# Antibody substitutions against a bacterial DUF5678 domain-containing protein

The surface this antibody covers combines a helix bearing hydrophobic and acidic side chains, neighbouring strands and loops, and a largely hydrophobic C-terminal tail.

Target: MLEKEFKYFVEHQQELVKKYEGKFIVLVEEELVGVYDTIEIAYTKSVEKYEPGTFFIQKCLPGKEAYTQTFNSRVIFA

Starting antibody Fv: VH: EVQLVESGGNLVQPGGSLRLSCEVSGFTSDDDPMSWVRQAPGQGLEWLSIILAGNKKYYAESVKDRFTISRPDSKNTLYLQMNSLRAEDTGTYFCARLIFLDMYLVFVWGQGTTVTVSS VL: DIQMTQSPSSLSASVGDRVTITCQASQDIGYALNWYQQKPGKAPKLLIYGASNLETGVSSKFSGSGSGTHFTLTISSLQPEDIATYYCQQAYQLPLSFGGGTKVEIK

The predicted pose of the binder on its target:
């Protein structure tokens, strides 16, 4: 479910957006493990190293829009 | 425009083997997720297998240990090796490419190839 | 594993009718739900992705809604070209799975 990764993003959103706005960040176990330009690259690089469902990809945007229903980019393959 | 063309469907006896091919043409992207989905006559769609980047492979329980998905060095052709075929494996087999629309993975389908397993 | 239950399994409606098809997931899948149309003898075609987003080139007579475990596909005005079987599909986790399909006919 990646709930702790999601909570980590919400808790650190301002600092992550300050550094990586518009990028796709990848979180595993509350650790930032990658930053990429596209969802495709983020997924491809992450699935090479981690099993599906163990990594969290998030587009780094400010506010609730980053993780609301319309723009939520949490892991598609759990 | 990417196109997917399946081939290799045939009539085989129970216990036999068959290898399906899916040719990918047009704009290509390294390590795109690729999948096989089948449809028995008059029945619904059944997901069978997926291959991901890093050559990671996953199978539906119904075909695990009998079917093998592969994508050799060229990345232009996807294969499904089917062994120990049974009558219930009869159907149309679709190759599919998975792409992102926004943050959602969706299937983009080939036209299918027909497999009949019968005495 | 996530089971997708579609209802009805078949329906017959008149030209111009509003048609609603439902899909239920055995667990919360958020918005990771796609809808496909399959006409007889053809490959499936994407209509709706992420529960409610219309694919490019698809008629606006189709709409999707829902989240979590309950989703709907609506055809606002049924026409002969909409005779097909419609499938929902969860894109939340492996193994991927489809609903059983809803066969739509004109009476």

All structures and outcomes here are computed from models of the interface, not measured. Numbering is sequential along each chain. HC and LC mark the antibody's heavy and light chains; unmarked residues are the target's. Each candidate is built from and compared with the working design, the best so far.

## HC A53P, HC Y58T, LC Y92R

Problem: What happens when CDR-H2 takes proline and threonine, and CDR-L3 arginine?

Solution: Predicted affinity falls sharply, and no reliable pose emerges. Originally, HC Ala53 meets Thr44, HC Tyr58 hydrogen-bonds to Glu51, and LC Tyr92 contacts Met1 and Ala78. Any of these could be disrupted.

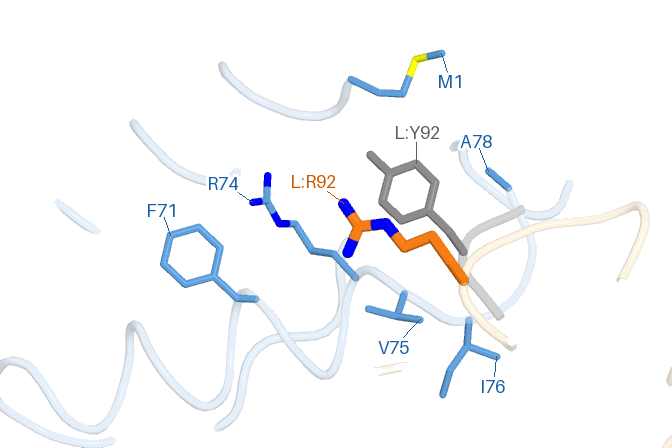
LC Y92R near Met1, Arg74 and Ala78, with old side chains gray, new ones orange and target residues blue. Only one of the repeated predictions is pictured each time, with dashes for its possible hydrogen bonds; the text counts only contacts that most of the models share.

## HC Y58N, HC Y104F

Problem: How does replacing tyrosines in CDR-H2 and CDR-H3 affect the design?

Solution: Predicted affinity is far lower, with placement uncertain. HC Tyr104 only grazes Asn72, whereas HC Tyr58 reaches Glu51 and Pro52, which a shorter asparagine may miss.

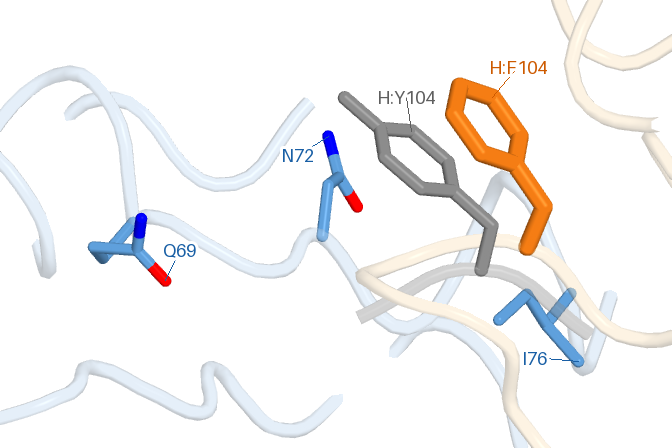
HC Y104F near Gln69, Asn72 and Ile76.

## HC I50S, HC K56F, LC L94I

Problem: What follows from serine and phenylalanine in CDR-H2, with isoleucine in CDR-L3?

Solution: Predicted affinity falls. HC Phe56 rests against Pro52 but lacks lysine's salt bridge to Glu51 and hydrogen bonds to the Val47 and Tyr50 backbone. HC Ser50 gives up a faint Phe77 contact. The pose shifts, taking LC residue 94 from Phe77 to Arg74, Val75 and Ile76.

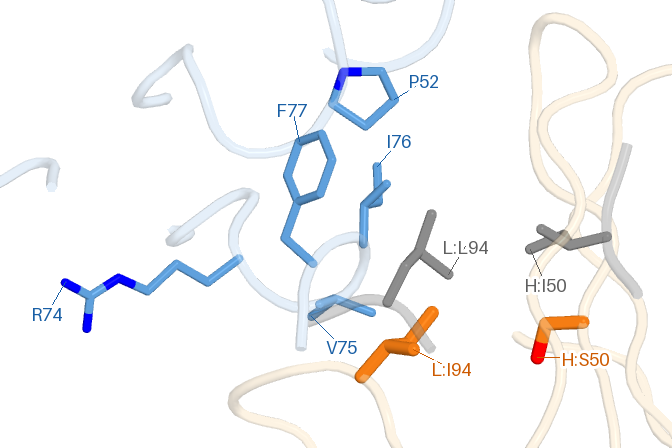
LC L94I and HC I50S near Pro52, Ile76 and Phe77.

## HC Y58W, HC D102T, HC L105I

Problem: How does tryptophan in CDR-H2 fare alongside two β-branched CDR-H3 residues?

Solution: Predicted affinity drops steeply, leaving no dependable pose. HC Asp102 scarcely meets Ile39, so likelier causes are losing HC Tyr58's hydroxyl or reshaping HC Leu105 against Ile76 and Phe77.

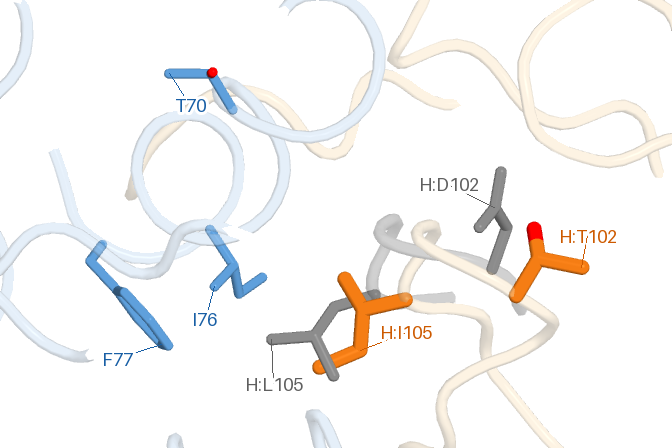
HC L105I and HC D102T near Thr70, Ile76 and Phe77.

## HC F100M, LC A91F

Problem: What if CDR-H3 loses a ring and CDR-L3 gains one?

Solution: Predicted affinity is much lower, and the pose is unresolved. Flexible methionine may fit Ile39, Glu40 and Tyr43 less well than HC Phe100, while LC Phe91 could crowd Ile76 and Phe77, which alanine just brushes.

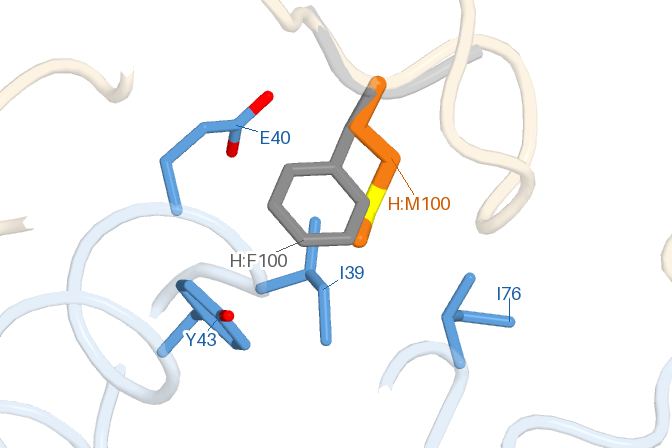
HC F100M, overlaid on the earlier pose, near Ile39, Glu40 and Tyr43.

## HC Y104L, LC L96I

Problem: What do leucine in CDR-H3 and isoleucine in CDR-L3 do?

Solution: Predicted affinity rises, and this becomes the working design. HC Leu104 nestles against Val75, where tyrosine only skimmed Asn72. This hydrophobic pairing may outweigh the loss of LC residue 96's Phe77 contact and LC Tyr92's backbone bond to Ala78.

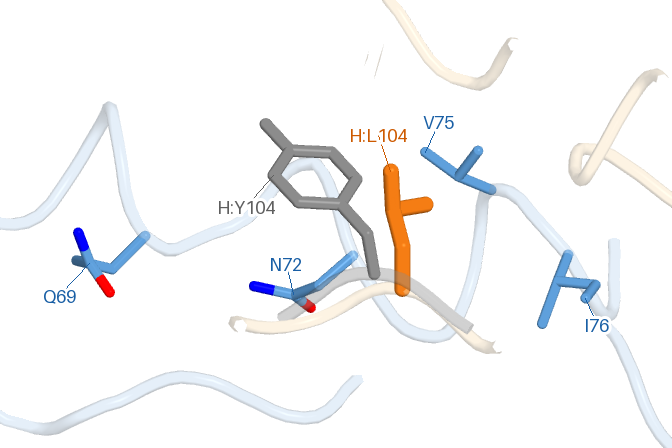
HC Y104L near Asn72, Val75 and Ile76.

## HC K56F, HC M103S, HC L104F

Problem: What comes of phenylalanines in CDR-H2 and CDR-H3, plus a CDR-H3 serine?

Solution: Predicted affinity falls heavily, without a trustworthy pose. Serine is probably too small to replace HC Met103 against Phe24, Ile39 and Ile57. HC Lys56's salt bridge also becomes impossible, and HC Leu104's fit with Val75 may suffer.

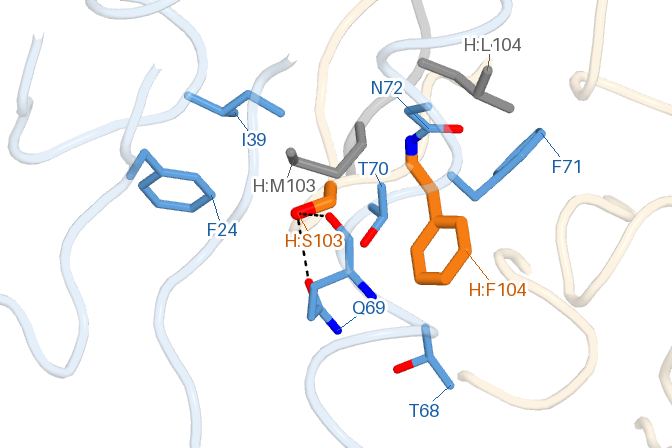
HC M103S and HC L104F near Phe24, Ile39 and Phe71.

## HC Y58R, HC F100H

Problem: How do arginine in CDR-H2 and histidine in CDR-H3 perform?

Solution: Predicted affinity is far lower, and the docking is unclear. Arginine could in principle pair with Glu51, HC Tyr58's partner, but polar histidine may poorly replace HC Phe100 beside Ile39 and Tyr43.

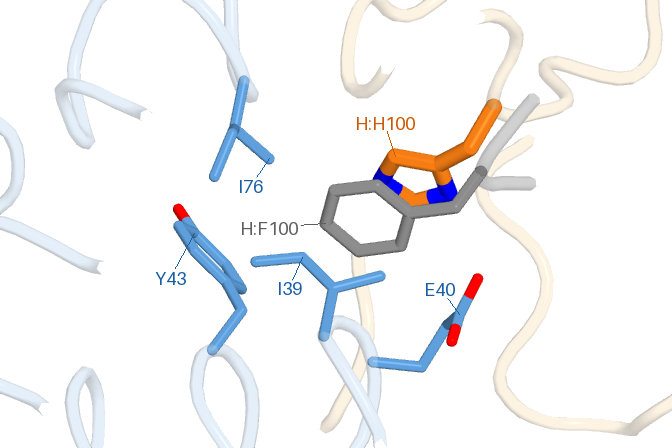
HC F100H near Ile39, Glu40 and Tyr43.

## HC F100Y, LC Y92H, LC L94N

Problem: What happens as CDR-H3 and CDR-L3 take these more polar residues?

Solution: Predicted affinity falls a long way, with no settled pose. A hydroxyl on HC residue 100 may be hard to bury near Ile39. LC Tyr92's backbone bond to Val75 and LC Leu94's light touch on Ile76 could also be disturbed.

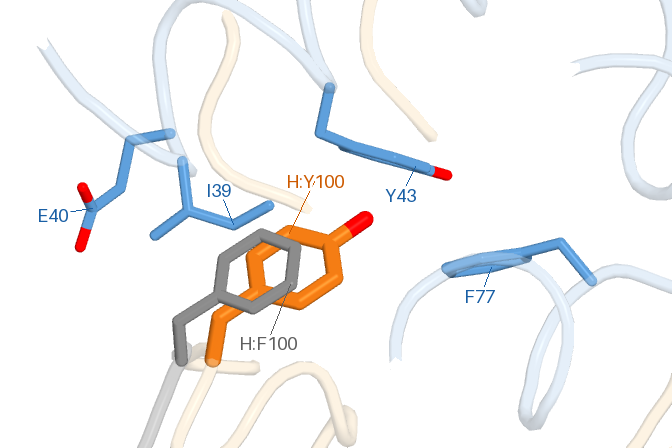
HC F100Y, overlaid on the earlier pose, near Ile39, Tyr43 and Phe77.

## HC K56T, HC M103D, LC Q93N

Problem: What is the effect of shorter side chains in CDR-H2, CDR-H3 and CDR-L3?

Solution: Much lower predicted affinity results, and placement is unreliable. HC Asp103 would bring charge into methionine's hydrophobic site, and HC Thr56 cannot form a salt bridge with Glu51. LC Gln93 bonds to Val75 through its backbone, which asparagine retains.

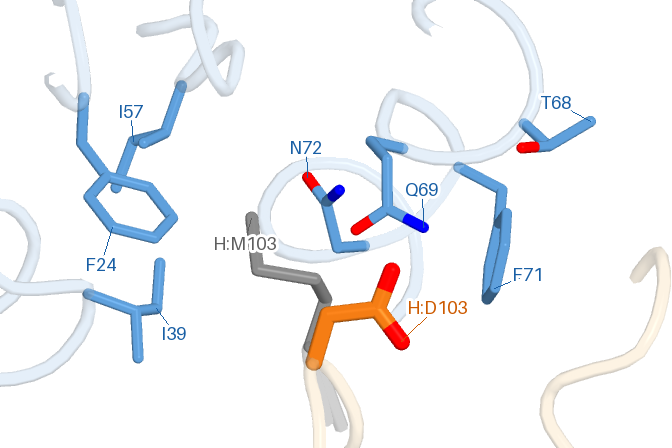
HC M103D, overlaid on the earlier pose, near Phe24, Ile39 and Ile57.

## HC K56T, HC D102E, LC Y92F

Problem: How does threonine in CDR-H2 combine with conservative CDR-H3 and CDR-L3 substitutions?

Solution: Predicted affinity drops sharply, and no convincing pose appears. HC Asp102 hardly reaches Ile39 and LC Tyr92 meets Val75 through its backbone, so suspicion falls on losing HC Lys56's polar contacts.

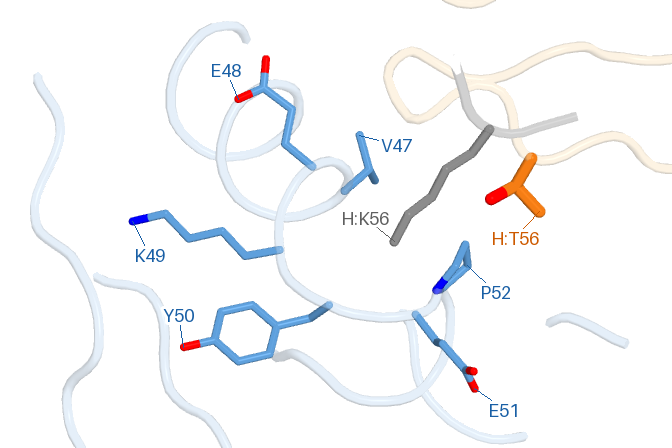
HC K56T near Val47, Tyr50 and Glu51.

## HC D31Y, LC Q93R, LC L94A

Problem: What does tyrosine in CDR-H1 do, together with arginine and alanine in CDR-L3?

Solution: Predicted affinity is higher, giving a new working design. HC Tyr31 keeps the Thr44 contact and removes a negative charge near Glu48, plausibly easing repulsion. The pose shifts: LC Ala94, where leucine grazed Ile76, touches Phe77 and forms a backbone bond with Arg74. LC Arg93 trades its Val75 bond for contact with Arg74, despite their like charges.

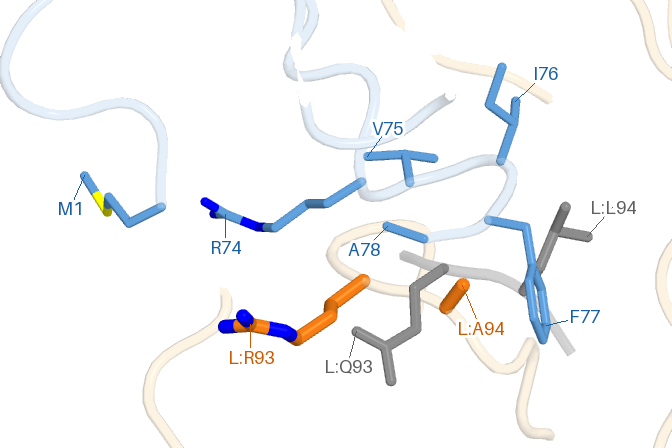
LC L94A and LC Q93R near Arg74, Val75 and Phe77.

## LC Y92F, LC R93E, LC A94L

Problem: What follows from changing three consecutive CDR-L3 residues?

Solution: Predicted affinity is lower. LC Glu93 might be expected to attract Arg74, yet only brushes Phe77 as the pose moves. LC Leu94 still meets Phe77, but the hydrogen bonds from LC residues 92 and 94 to Arg74 disappear, which may explain the decline.

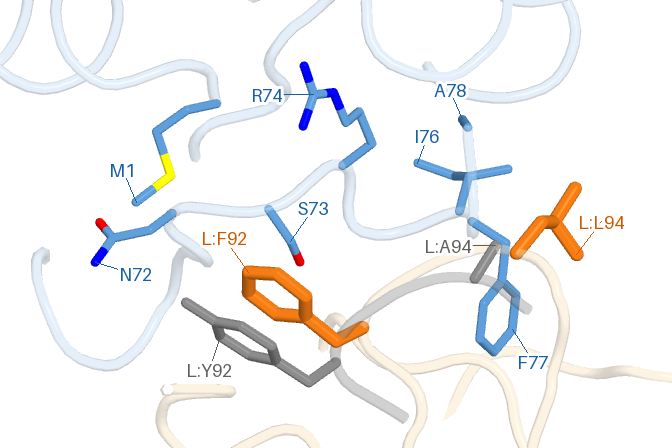
LC Y92F and LC A94L near Arg74, Ile76 and Phe77.

## HC Y59P, LC Y92N, LC R93K

Problem: How does proline in CDR-H2 fare with asparagine and lysine in CDR-L3?

Solution: Predicted affinity is essentially unchanged, so the working design stays. LC Lys93 keeps the Arg74 contact, and HC Pro59 newly grazes Phe77. Hydrogen bonds from LC residue 92 to Arg74 and HC Tyr58 to Glu51 vanish, suggesting neither is essential here.

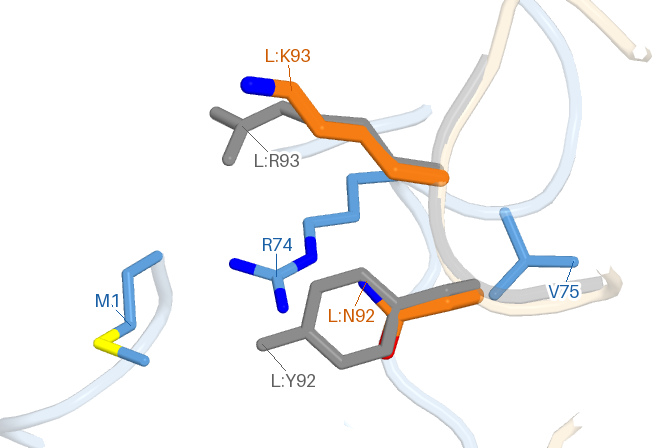
LC R93K and LC Y92N near Met1, Arg74 and Val75.

## HC F100Y, HC M103Y, LC Y92W

Problem: What do larger aromatic residues do in CDR-H3 and CDR-L3?

Solution: Predicted affinity falls steeply, and the pose is in doubt. HC Phe100 lies against Ile39, Tyr43 and Phe71, and HC Met103 among Phe24, Ile39, Ile57, Gln69 and Thr70; tyrosines may overfill these sites. LC Trp92 also changes the ring beside Arg74.

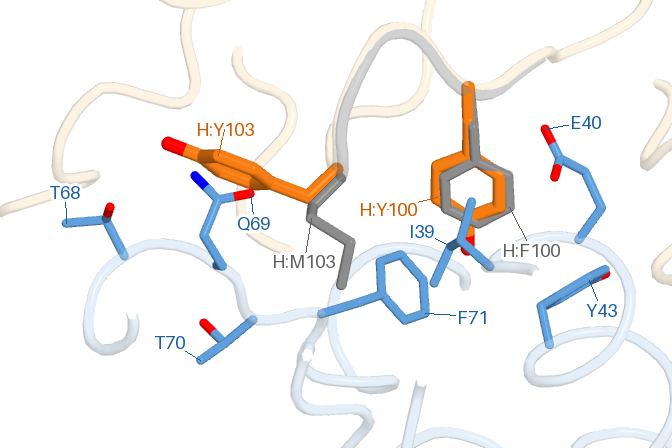
HC M103Y and HC F100Y, overlaid on the earlier pose, near Ile39, Tyr43 and Phe71.

## HC A53P, HC Y58T, LC Y92S

Problem: What happens when CDR-H2 takes proline and threonine, and CDR-L3 serine?

Solution: Predicted affinity rises, and the working design adopts all three. HC Pro53 sits against Val47, which alanine only skimmed. HC Thr58 and LC Ser92 give up hydrogen bonds to Glu51 and Arg74, but HC Tyr31 gains one to Glu48 and HC Leu52 reaches Pro52. The same HC pair fared poorly in the first candidate, so LC residue 92 or the intervening substitutions probably matter.

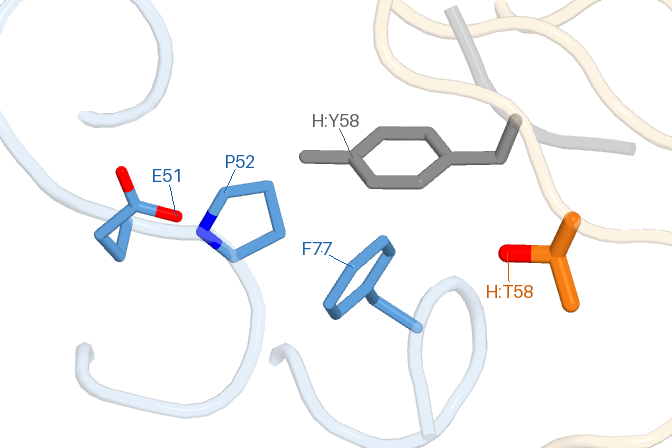
HC Y58T near Glu51, Pro52 and Phe77.

## HC L52Y, HC F100L, LC A94R

Problem: How do tyrosine in CDR-H2, leucine in CDR-H3 and arginine in CDR-L3 combine?

Solution: Predicted affinity is far lower, with no credible pose. HC Leu100 lacks the ring that meets Tyr43 and Phe71. Larger residues could also crowd the Phe77 contacts of HC Leu52 and LC Ala94.

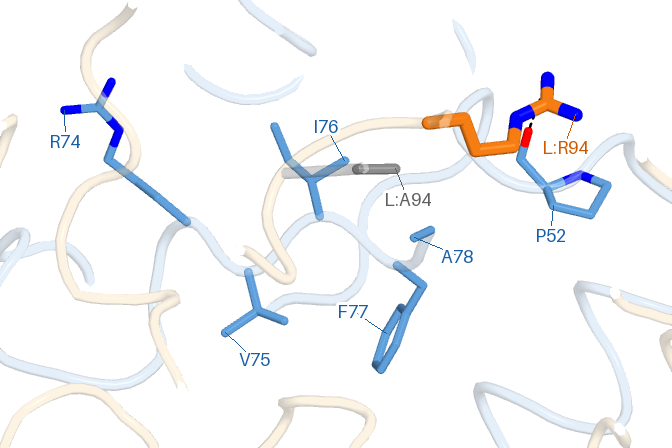
LC A94R near Arg74, Phe77 and Ala78.

## What this target wants

The best design carries HC D31Y, A53P, Y58T and Y104L with LC Y92S, Q93R, L94A and L96I. Its interface is confidently modelled, and its predicted affinity is far higher than at the start.

Final design: VH: EVQLVESGGNLVQPGGSLRLSCEVSGFTSDYDPMSWVRQAPGQGLEWLSIILPGNKKTYAESVKDRFTISRPDSKNTLYLQMNSLRAEDTGTYFCARLIFLDMLLVFVWGQGTTVTVSS VL: DIQMTQSPSSLSASVGDRVTITCQASQDIGYALNWYQQKPGKAPKLLIYGASNLETGVSSKFSGSGSGTHFTLTISSLQPEDIATYYCQQASRAPISFGGGTKVEIK

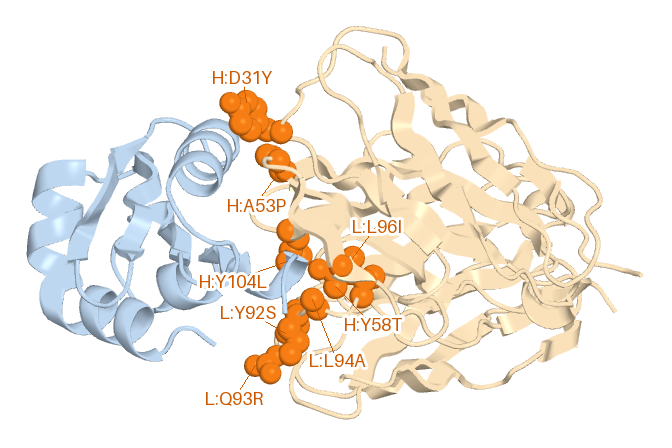
The final complex, with the target pale blue, the binder pale orange and substituted side chains as orange spheres.

Substitutions always come in groups here, so individual preferences are inferences. The predictions favor a hydrophobic CDR-H3 core: HC Phe100 against Ile39, Tyr43 and Phe71, and flexible HC Met103 against Phe24, Ile39 and Ile57. Every candidate replacing either has far lower predicted affinity.

Around that core, they favor uncharged HC Tyr31 bonding to Glu48, compact HC Pro53 against Val47, and HC Leu52 against Pro52, Ile76 and Phe77. Small LC Ala94 suits the tail, with backbone bonds to Arg74 and Val75. HC Lys56 is worth keeping, although it ends up touching only Pro52, while HC 58 and LC 92 can be small in the final setting.

The predictions argue against polar or resized side chains at HC 100 and 103, an acid beside Glu48, and bulk at LC 94.